# Reshaping a minibinder for a rhodanese-like domain

The starting design is a 64-residue minibinder with three helices. Its target is a rhodanese-like domain-containing protein from the Terrabacteria group.

Target sequence: MLASYEEVKATVEQQANASAVLIDSRSHDRYAGKVEPIDRIAGHIPGAVNYFWKEGLTDGTFKDSDMQRERFAAMNIDQPVIVYCGSGITATPNYIALKQAGYQHVKLYAGSYSDWISYPDNSVE

Starting design: QSEWRELIFEFPRLIRTVLRVNKSPEKRPKLREARRAADRLLRALESGKPTQKELAEFLEDFDI

In silico complex, binder last:
Amino acid sequence: MLASYEEVKATVEQQANASAVLIDSRSHDRYAGKVEPIDRIAGHIPGAVNYFWKEGLTDGTFKDSDMQRERFAAMNIDQPVIVYCGSGITATPNYIALKQAGYQHVKLYAGSYSDWISYPDNSVE
Amino acid sequence: QSEWRELIFEFPRLIRTVLRVNKSPEKRPKLREARRAADRLLRALESGKPTQKELAEFLEDFDI
Repeated sequence: MLASYEEVKATVEQQANASAVLIDSRSHDRYAGKVEPIDRIAGHIPGAVNYFWKEGLTDGTFKDSDMQRERFAAMNIDQPVIVYCGSGITATPNYIALKQAGYQHVKLYAGSYSDWISYPDNSVE
Repeated sequence: QSEWRELIFEFPRLIRTVLRVNKSPEKRPKLREARRAADRLLRALESGKPTQKELAEFLEDFDI
């Protein structure tokens, strides 16, 4: 269920060799570093791709399994996935959405971006 | 709908776990608020009352 900071750090260090995909669940503008109203450093965890958690919903209702599968269709369903957001709360809908889509190896980085940037040696993109 | 039932039962455990392990000192006041709101939502889920709208509103309020 949970990915540790150490798992995420190892994934970042592996870059092109990483088997796991990091998903940033925040808005595109926060991911891209254009807006950061909450955390002190703008950007995202290196190598992460962006899937905004609200895209898993339509008018306040969760998408069904076929819709979630289509939303994540660019990814390999057999890949391990680690989801995060700012503080772990809004990564939960993406965690559930990936399970709906049939991903077998989904973990949530509970500390998320705020934990990542708390380490002075970590870079952001 | 069966997919909504799966979401509604898995979600409480996941939220509780995240809020138990995230100790960010800089977000502590907001995380404490989120924990209280999540406890209210989880009690409603256990009684079979909450809607997807209430869950979505929680997520909107705590997109931090």

The binder's first helix lies across a largely hydrophobic target surface that includes Ile89, Thr92 and Ile96. Its second helix reaches target Asp39, while its third helix and tail meet target Trp53 and Thr90. All structures and outcomes here are computational predictions, not measurements.

Each design is compared with the parent sequence, the best one so far. Substitutions are always in the binder.

## Gln52Glu and Ile64Arg

Problem: Gln52 touches target Thr61 and hydrogen-bonds to the backbone of target Phe62, while the terminal Ile64 rests on target Ile89. Should this pair go into affinity maturation?

Solution: No; predicted binding falls sharply. Glu52 loses the hydrogen bond, and Arg64 finds no stable partner. Either loss could matter.

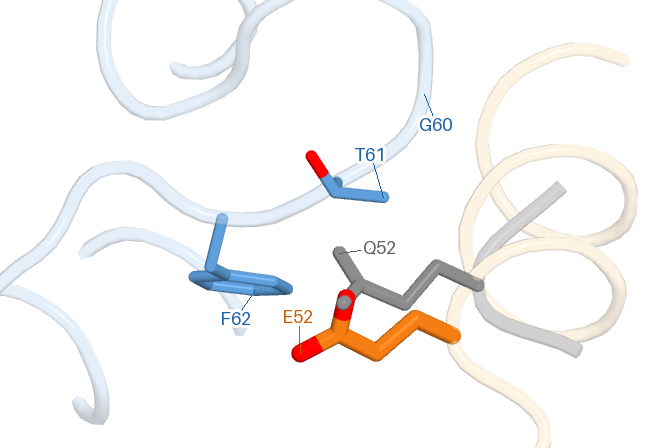
Gln52Glu beside target Gly60, Thr61 and Phe62, with the old side chain gray, the new one orange and target residues blue. Each close-up shows one of several predicted models, with close polar atoms joined by dashes; some don't hold up in repeat predictions, and the text doesn't count them.

## Phe11Ile and Ile64Arg

Problem: Phe11, in the first helix, covers target Thr92, Pro93 and Ile96, and Ile64 meets target Ile89. Is this design an improvement or a regression?

Solution: A large predicted regression. Ile11 trades target Thr92 for Phe62, and Arg64 only grazes target Ile38. The recurring arginine is a suspect, since its charge suits a hydrophobic patch poorly.

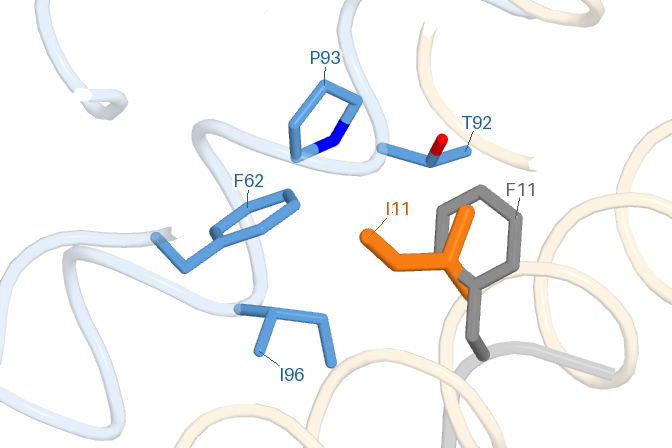
Phe11Ile with target Phe62, Thr92, Pro93 and Ile96.

## Trp4Val, Lys27Tyr, Leu59Gln and Asp63Trp

Problem: Trp4 has no stable contact, and Lys27 forms a salt bridge with target Asp39. Leu59 nestles against target Trp53, Ile89, Thr90 and Pro93, while Asp63 hydrogen-bonds to target Trp53 and Thr90. True or false: these substitutions weaken binding.

Solution: True, and by a wide predicted margin. Val4, Tyr27 and Trp63 all make contacts, but Gln59 leaves the hydrophobic patch and Asp63's hydrogen bonds vanish. Those losses may outweigh the gains.

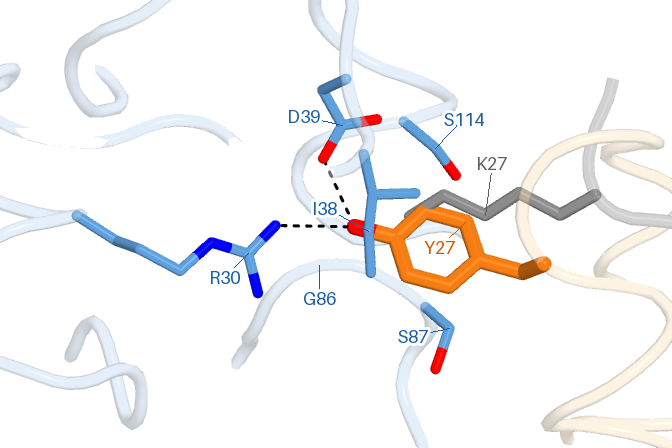
Lys27Tyr with target Arg30, Ile38, Asp39, Gly86, Ser87 and Ser114.

## Ile15Val, Lys27Phe, Arg28Lys and Asp39Thr

Problem: Of these binder residues, only Lys27 engages the target steadily, at Asp39, Gly86 and Ser114. Could you say whether this set favors binding?

Solution: No, the prediction is unfavorable. Val15 reaches target Thr92, and Phe27 trades the salt bridge for packing on target Ile38, Ser87 and Ser114. Lys28 and Thr39 stay out of contact, and no single cause stands out.

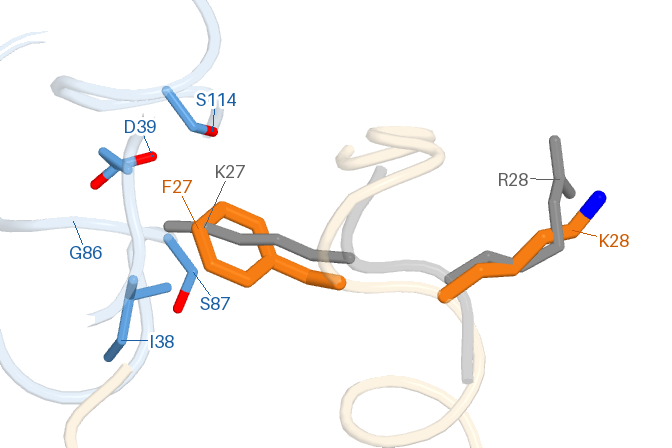
Lys27Phe and Arg28Lys, with target Ile38, Asp39, Gly86, Ser87 and Ser114.

## Gln52Met and Leu59Lys

Problem: Both sit in the third helix, Gln52 against target Thr61 and Phe62, Leu59 between target Trp53 and Pro93. Should these substitutions advance?

Solution: No; they seem to undermine modelled binding badly. Met52 shifts to target Asp59 and Gly60, and Lys59 loses contact. Burying a charge in leucine's place is probably costly.

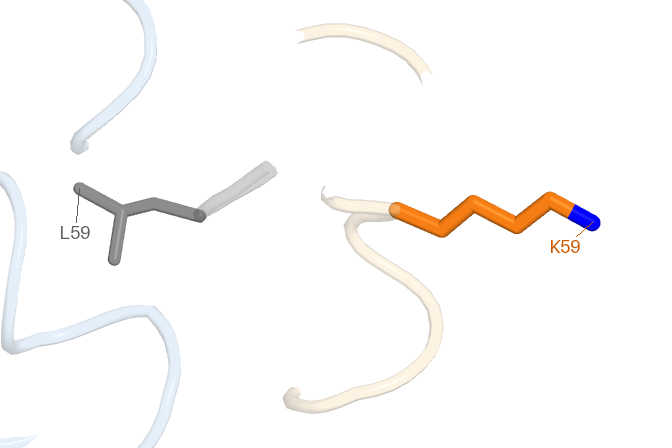
Leu59Lys, with the old binder laid onto the new pose and no target residue near enough to draw.

## Glu3Tyr, Val21Ile, Leu59His and Ile64Leu

Problem: Glu3 hydrogen-bonds to target Ser65, Val21 brushes target Leu2 and Ala110, and Leu59 and Ile64 flank target Ile89. Does binding improve or regress?

Solution: It is predicted to regress severely. No reliable pose emerges, so new contacts cannot be read, though another polar replacement for Leu59 is suggestive.

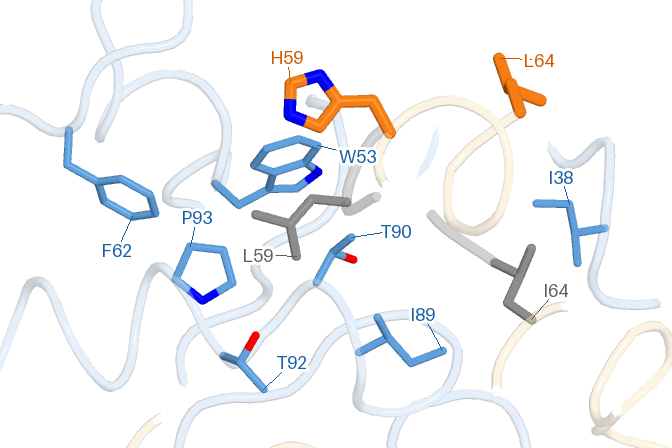
Leu59His and Ile64Leu laid onto the parent's pose, with target residues including Trp53, Ile89 and Pro93.

## Glu3Arg, Phe11Ile, Glu26Lys and Gln52Glu

Problem: Glu3 holds target Ser65, Phe11 covers target Thr92, Pro93 and Ile96, and Gln52 bonds to target Phe62. Glu26 has no steady partner. True or false: this combination weakens binding.

Solution: False; predicted binding strengthens, and this becomes the parent sequence. Ile11 keeps the old contacts and adds target Phe62, perhaps fitting more snugly, while Glu52 retains the hydrogen bond. Arg3 lets go, and Lys26 sits near the like-charged target Arg40. Credit cannot be divided, but tolerance of Ile11 and Glu52 points to Ile64Arg in the earlier setbacks.

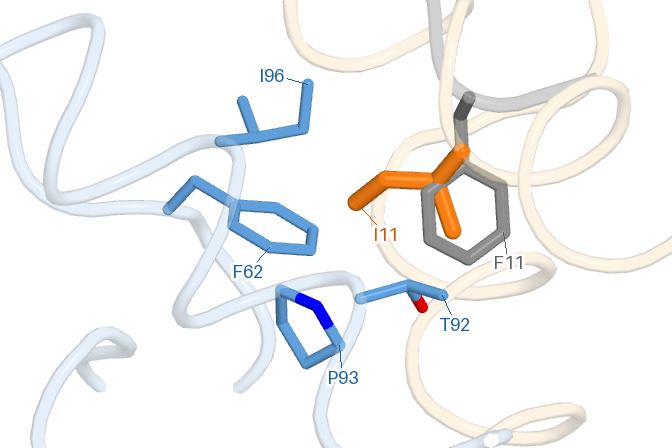
Phe11Ile among target Phe62, Thr92, Pro93 and Ile96.

## Leu14Asn, Leu31Trp, Phe62Leu and Asp63Thr

Problem: Leu14 contacts target Met1, Thr92, Tyr95 and Ile96. Leu31 grazes target Ser87 and Ile89, binder Phe62 leans on that same Ile89, and Asp63 bonds to target Trp53 and Thr90. Is this change favorable?

Solution: No, it is predicted to be very unfavorable. Trp31 and Leu62 make contact, but Asn14 loses target Tyr95 and Ile96, and Thr63 forms no hydrogen bonds. Both losses are plausible causes.

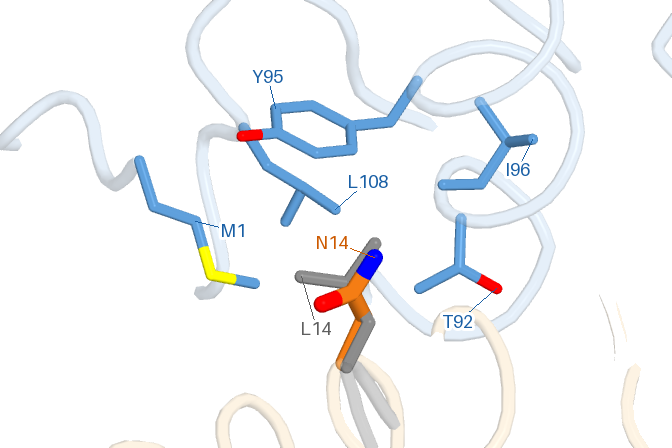
Leu14Asn with target Met1, Thr92, Tyr95, Ile96 and Leu108.

## Leu7Pro and Glu10Ala

Problem: In the first helix, Leu7 touches target Gln100 and Glu10 skims target Ile96. Should this pair go into affinity maturation?

Solution: Optional; predicted binding is about level, and the parent stays. Pro7 adds target Phe62, and Ala10 settles on target Ile96. These gains may offset proline's tendency to disturb helices.

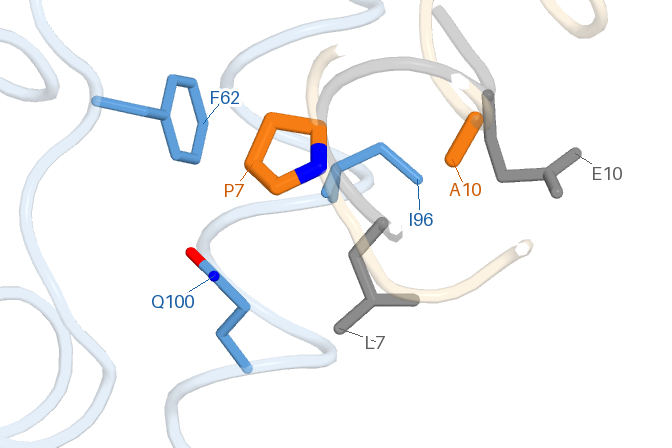
Leu7Pro and Glu10Ala near target Phe62, Ile96 and Gln100, with the old binder laid onto the new pose.

## Ile8Tyr, Ile15Met, Leu19Val and Asn22Ser

Problem: Ile8 meets target Phe62, Ile15 target Ile89 and Thr92, and Leu19 target Ile89. The loop residue Asn22 hydrogen-bonds to the target backbone at Ser87 and Ala110. Improvement or regression?

Solution: A predicted regression. Tyr8 keeps its partner, but Met15 loses target Thr92, Val19 hardly reaches target Ile89, and Ser22 detaches. The shorter side chains probably cannot span the gap.

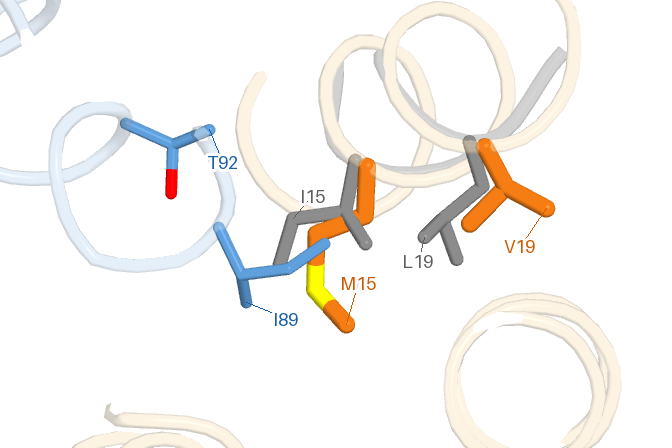
Ile15Met and Leu19Val with target Ile89 and Thr92.

## Glu10Gln and Leu14Phe

Problem: Glu10 skims target Ile96, while Leu14 sits among target Met1, Thr92, Tyr95 and Ile96. True or false: this pair weakens binding.

Solution: False; modelled binding barely shifts, so the parent is kept. Gln10 has no stable contact. Phe14 exchanges target Ile96 for Leu2 and Leu108, suggesting room for a larger hydrophobic group.

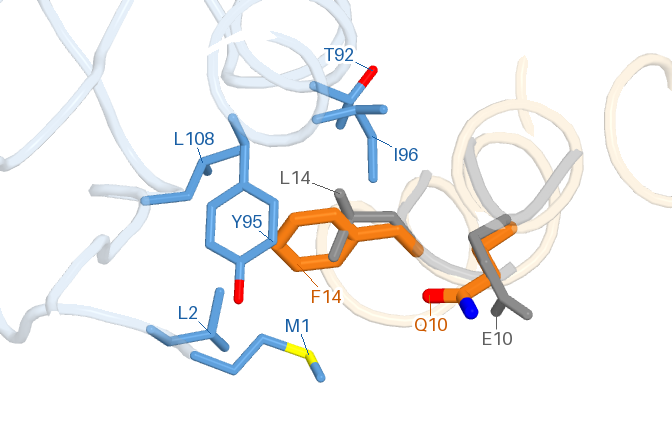
Leu14Phe and Glu10Gln with target Met1, Leu2, Thr92, Tyr95, Ile96 and Leu108.

## Ile8Met and Leu14Val

Problem: Ile8 rests on target Phe62, and Leu14 stretches from target Met1 to Ile96. Would you call these substitutions favorable?

Solution: No; predicted binding drops steeply. Met8 disengages, Val14 misses target Ile96, and binder Ile11 loses target Thr92 and Pro93. Valine may underfill the site, loosening the helix.

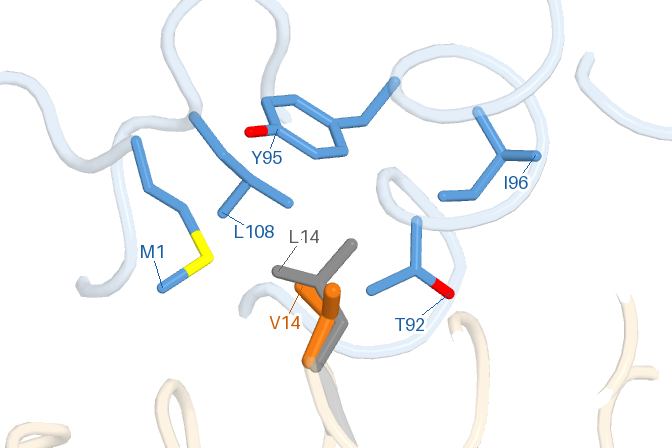
Leu14Val with target Met1, Thr92, Tyr95, Ile96 and Leu108.

## Ile15Val and Leu31Phe

Problem: Ile15 contacts target Ile89 and Thr92, while Leu31, in the second helix, only brushes target Ser87 and Ile89. Should this pair advance?

Solution: Yes; it is predicted to boost binding and becomes the parent sequence. Val15 keeps its partners, and Phe31 now lies against target Ser87 and Ile89. The ring may fill a gap, although neither substitution is tested alone.

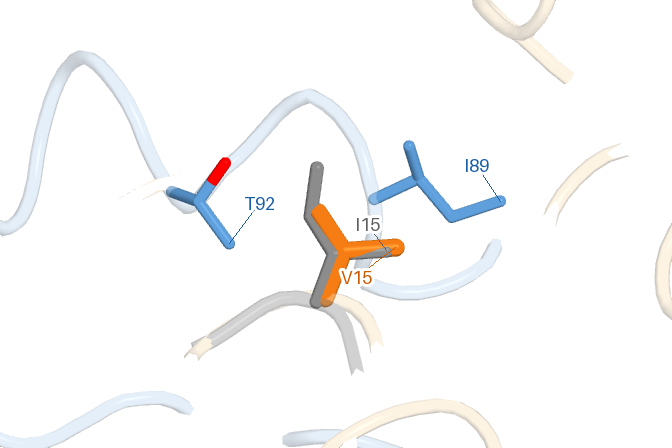
Ile15Val with target Ile89 and Thr92.

## Trp4Met and Lys27Phe

Problem: In this parent, Trp4 touches target Phe62, Lys63, Asp64 and Gln100. Lys27 pairs with target Asp39 and hydrogen-bonds to target Gly86 and Ser114. Is the design an improvement or a regression?

Solution: A predicted improvement, and the new parent sequence. Met4 keeps only a backbone hydrogen bond to target Gln100. Phe27 covers target Ile38, Ser87 and Ser114, while binder Lys26 takes over the salt bridge. That handover may explain why Phe27 fares better than in the earlier design, which had Glu26.

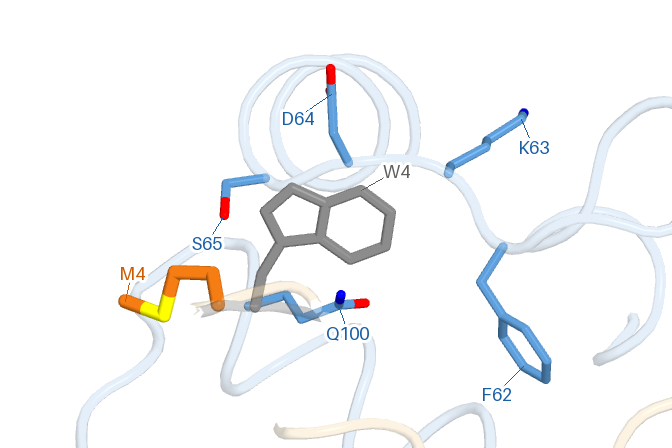
Trp4Met with target Phe62, Lys63, Asp64, Ser65 and Gln100.

## Leu14Met and Glu52Leu

Problem: Leu14 touches target Met1, Thr92, Tyr95 and Ile96, and Glu52 bonds to the backbone of target Phe62. True or false: binding weakens.

Solution: True, according to the prediction. Met14 loses target Met1. Leu52 still meets target Thr61, but its side chain cannot hydrogen-bond, which likely contributes.

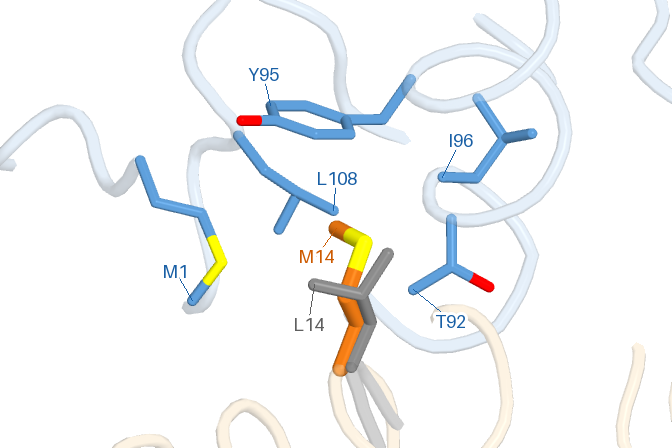
Leu14Met with target Met1, Thr92, Tyr95, Ile96 and Leu108.

## Ile11Trp, Lys53Asn, Leu59Tyr and Asp63Trp

Problem: Ile11 spans target Phe62 to Ile96, and Lys53 grazes target Gly60. Leu59 contacts target Trp53 and Pro93, while Asp63 bonds to target Trp53 and Thr90. Is this set favorable?

Solution: No, it is strongly unfavorable in the model. Trp11 adds a hydrogen bond to target Thr92, and Asn53 has no partner. Tyr59 and Trp63 both abandon target Trp53, perhaps because they are too bulky to sit there together.

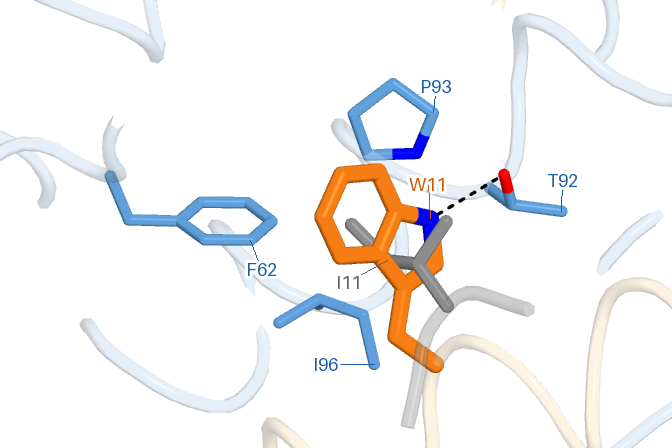
Ile11Trp with target Phe62, Thr92, Pro93 and Ile96.

## Leu7Pro, Ile11Met, Lys26Gln and Thr51Ile

Problem: Leu7 touches target Gln100, Ile11 spans target Phe62 to Ile96, Lys26 pairs with target Asp39, and Thr51 has no steady contact. Should these go into affinity maturation?

Solution: No; expected binding falls sharply. Pro7 and Met11 keep the same partners, and Ile51 gains none. Gln26 replaces the salt bridge with hydrogen bonds to target Asp39 and Ser114, and binder Glu52 loses its bond. These changes may contribute, but do not clearly explain so large a drop.

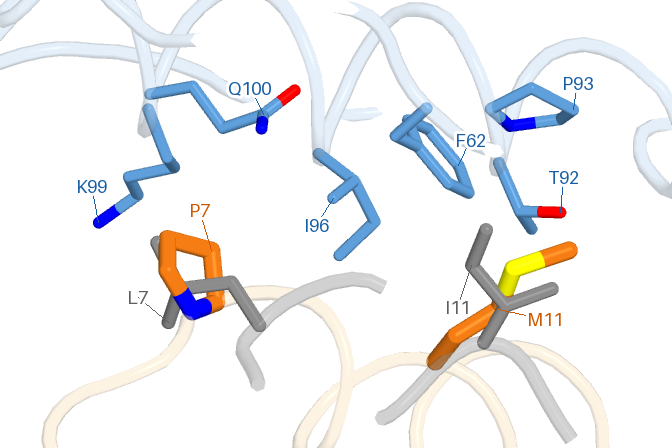
Ile11Met and Leu7Pro with target Phe62, Thr92, Pro93, Ile96, Lys99 and Gln100.

## What this target wants

The best design carries Glu3Arg, Trp4Met, Phe11Ile, Ile15Val, Glu26Lys, Lys27Phe, Leu31Phe and Gln52Glu. It is predicted to bind far better than the start, with a confidently modelled interface.

Final design: QSRMRELIFEIPRLVRTVLRVNKSPKFRPKFREARRAADRLLRALESGKPTEKELAEFLEDFDI

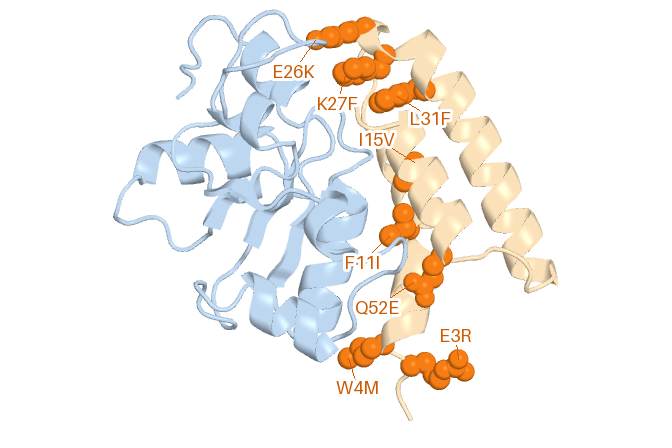
The final complex, with the target pale blue, the binder pale orange and substituted side chains as orange spheres.

The predictions favor a hydrophobic first helix, with binder Ile8, Ile11, Leu14, Val15 and Leu19 covering target Phe62, Ile89, Thr92 and Ile96. Position 14 accepts leucine or phenylalanine. On the second helix, they favor phenylalanines at 27 and 31 around target Ser87, with Lys26 facing target Asp39.

They also favor keeping binder Leu59 against target Trp53 and Pro93, and Ile64 against target Ile89. Polar side chains belong where they have partners: binder Asn22 and Glu52 at the target backbone, and Asp63 at target Trp53 and Thr90.

Designs fare worse in the predictions when they shrink Leu14, replace Leu59 or Asp63, or put arginine at 64. Because substitutions always come in groups, each of these preferences remains an inference.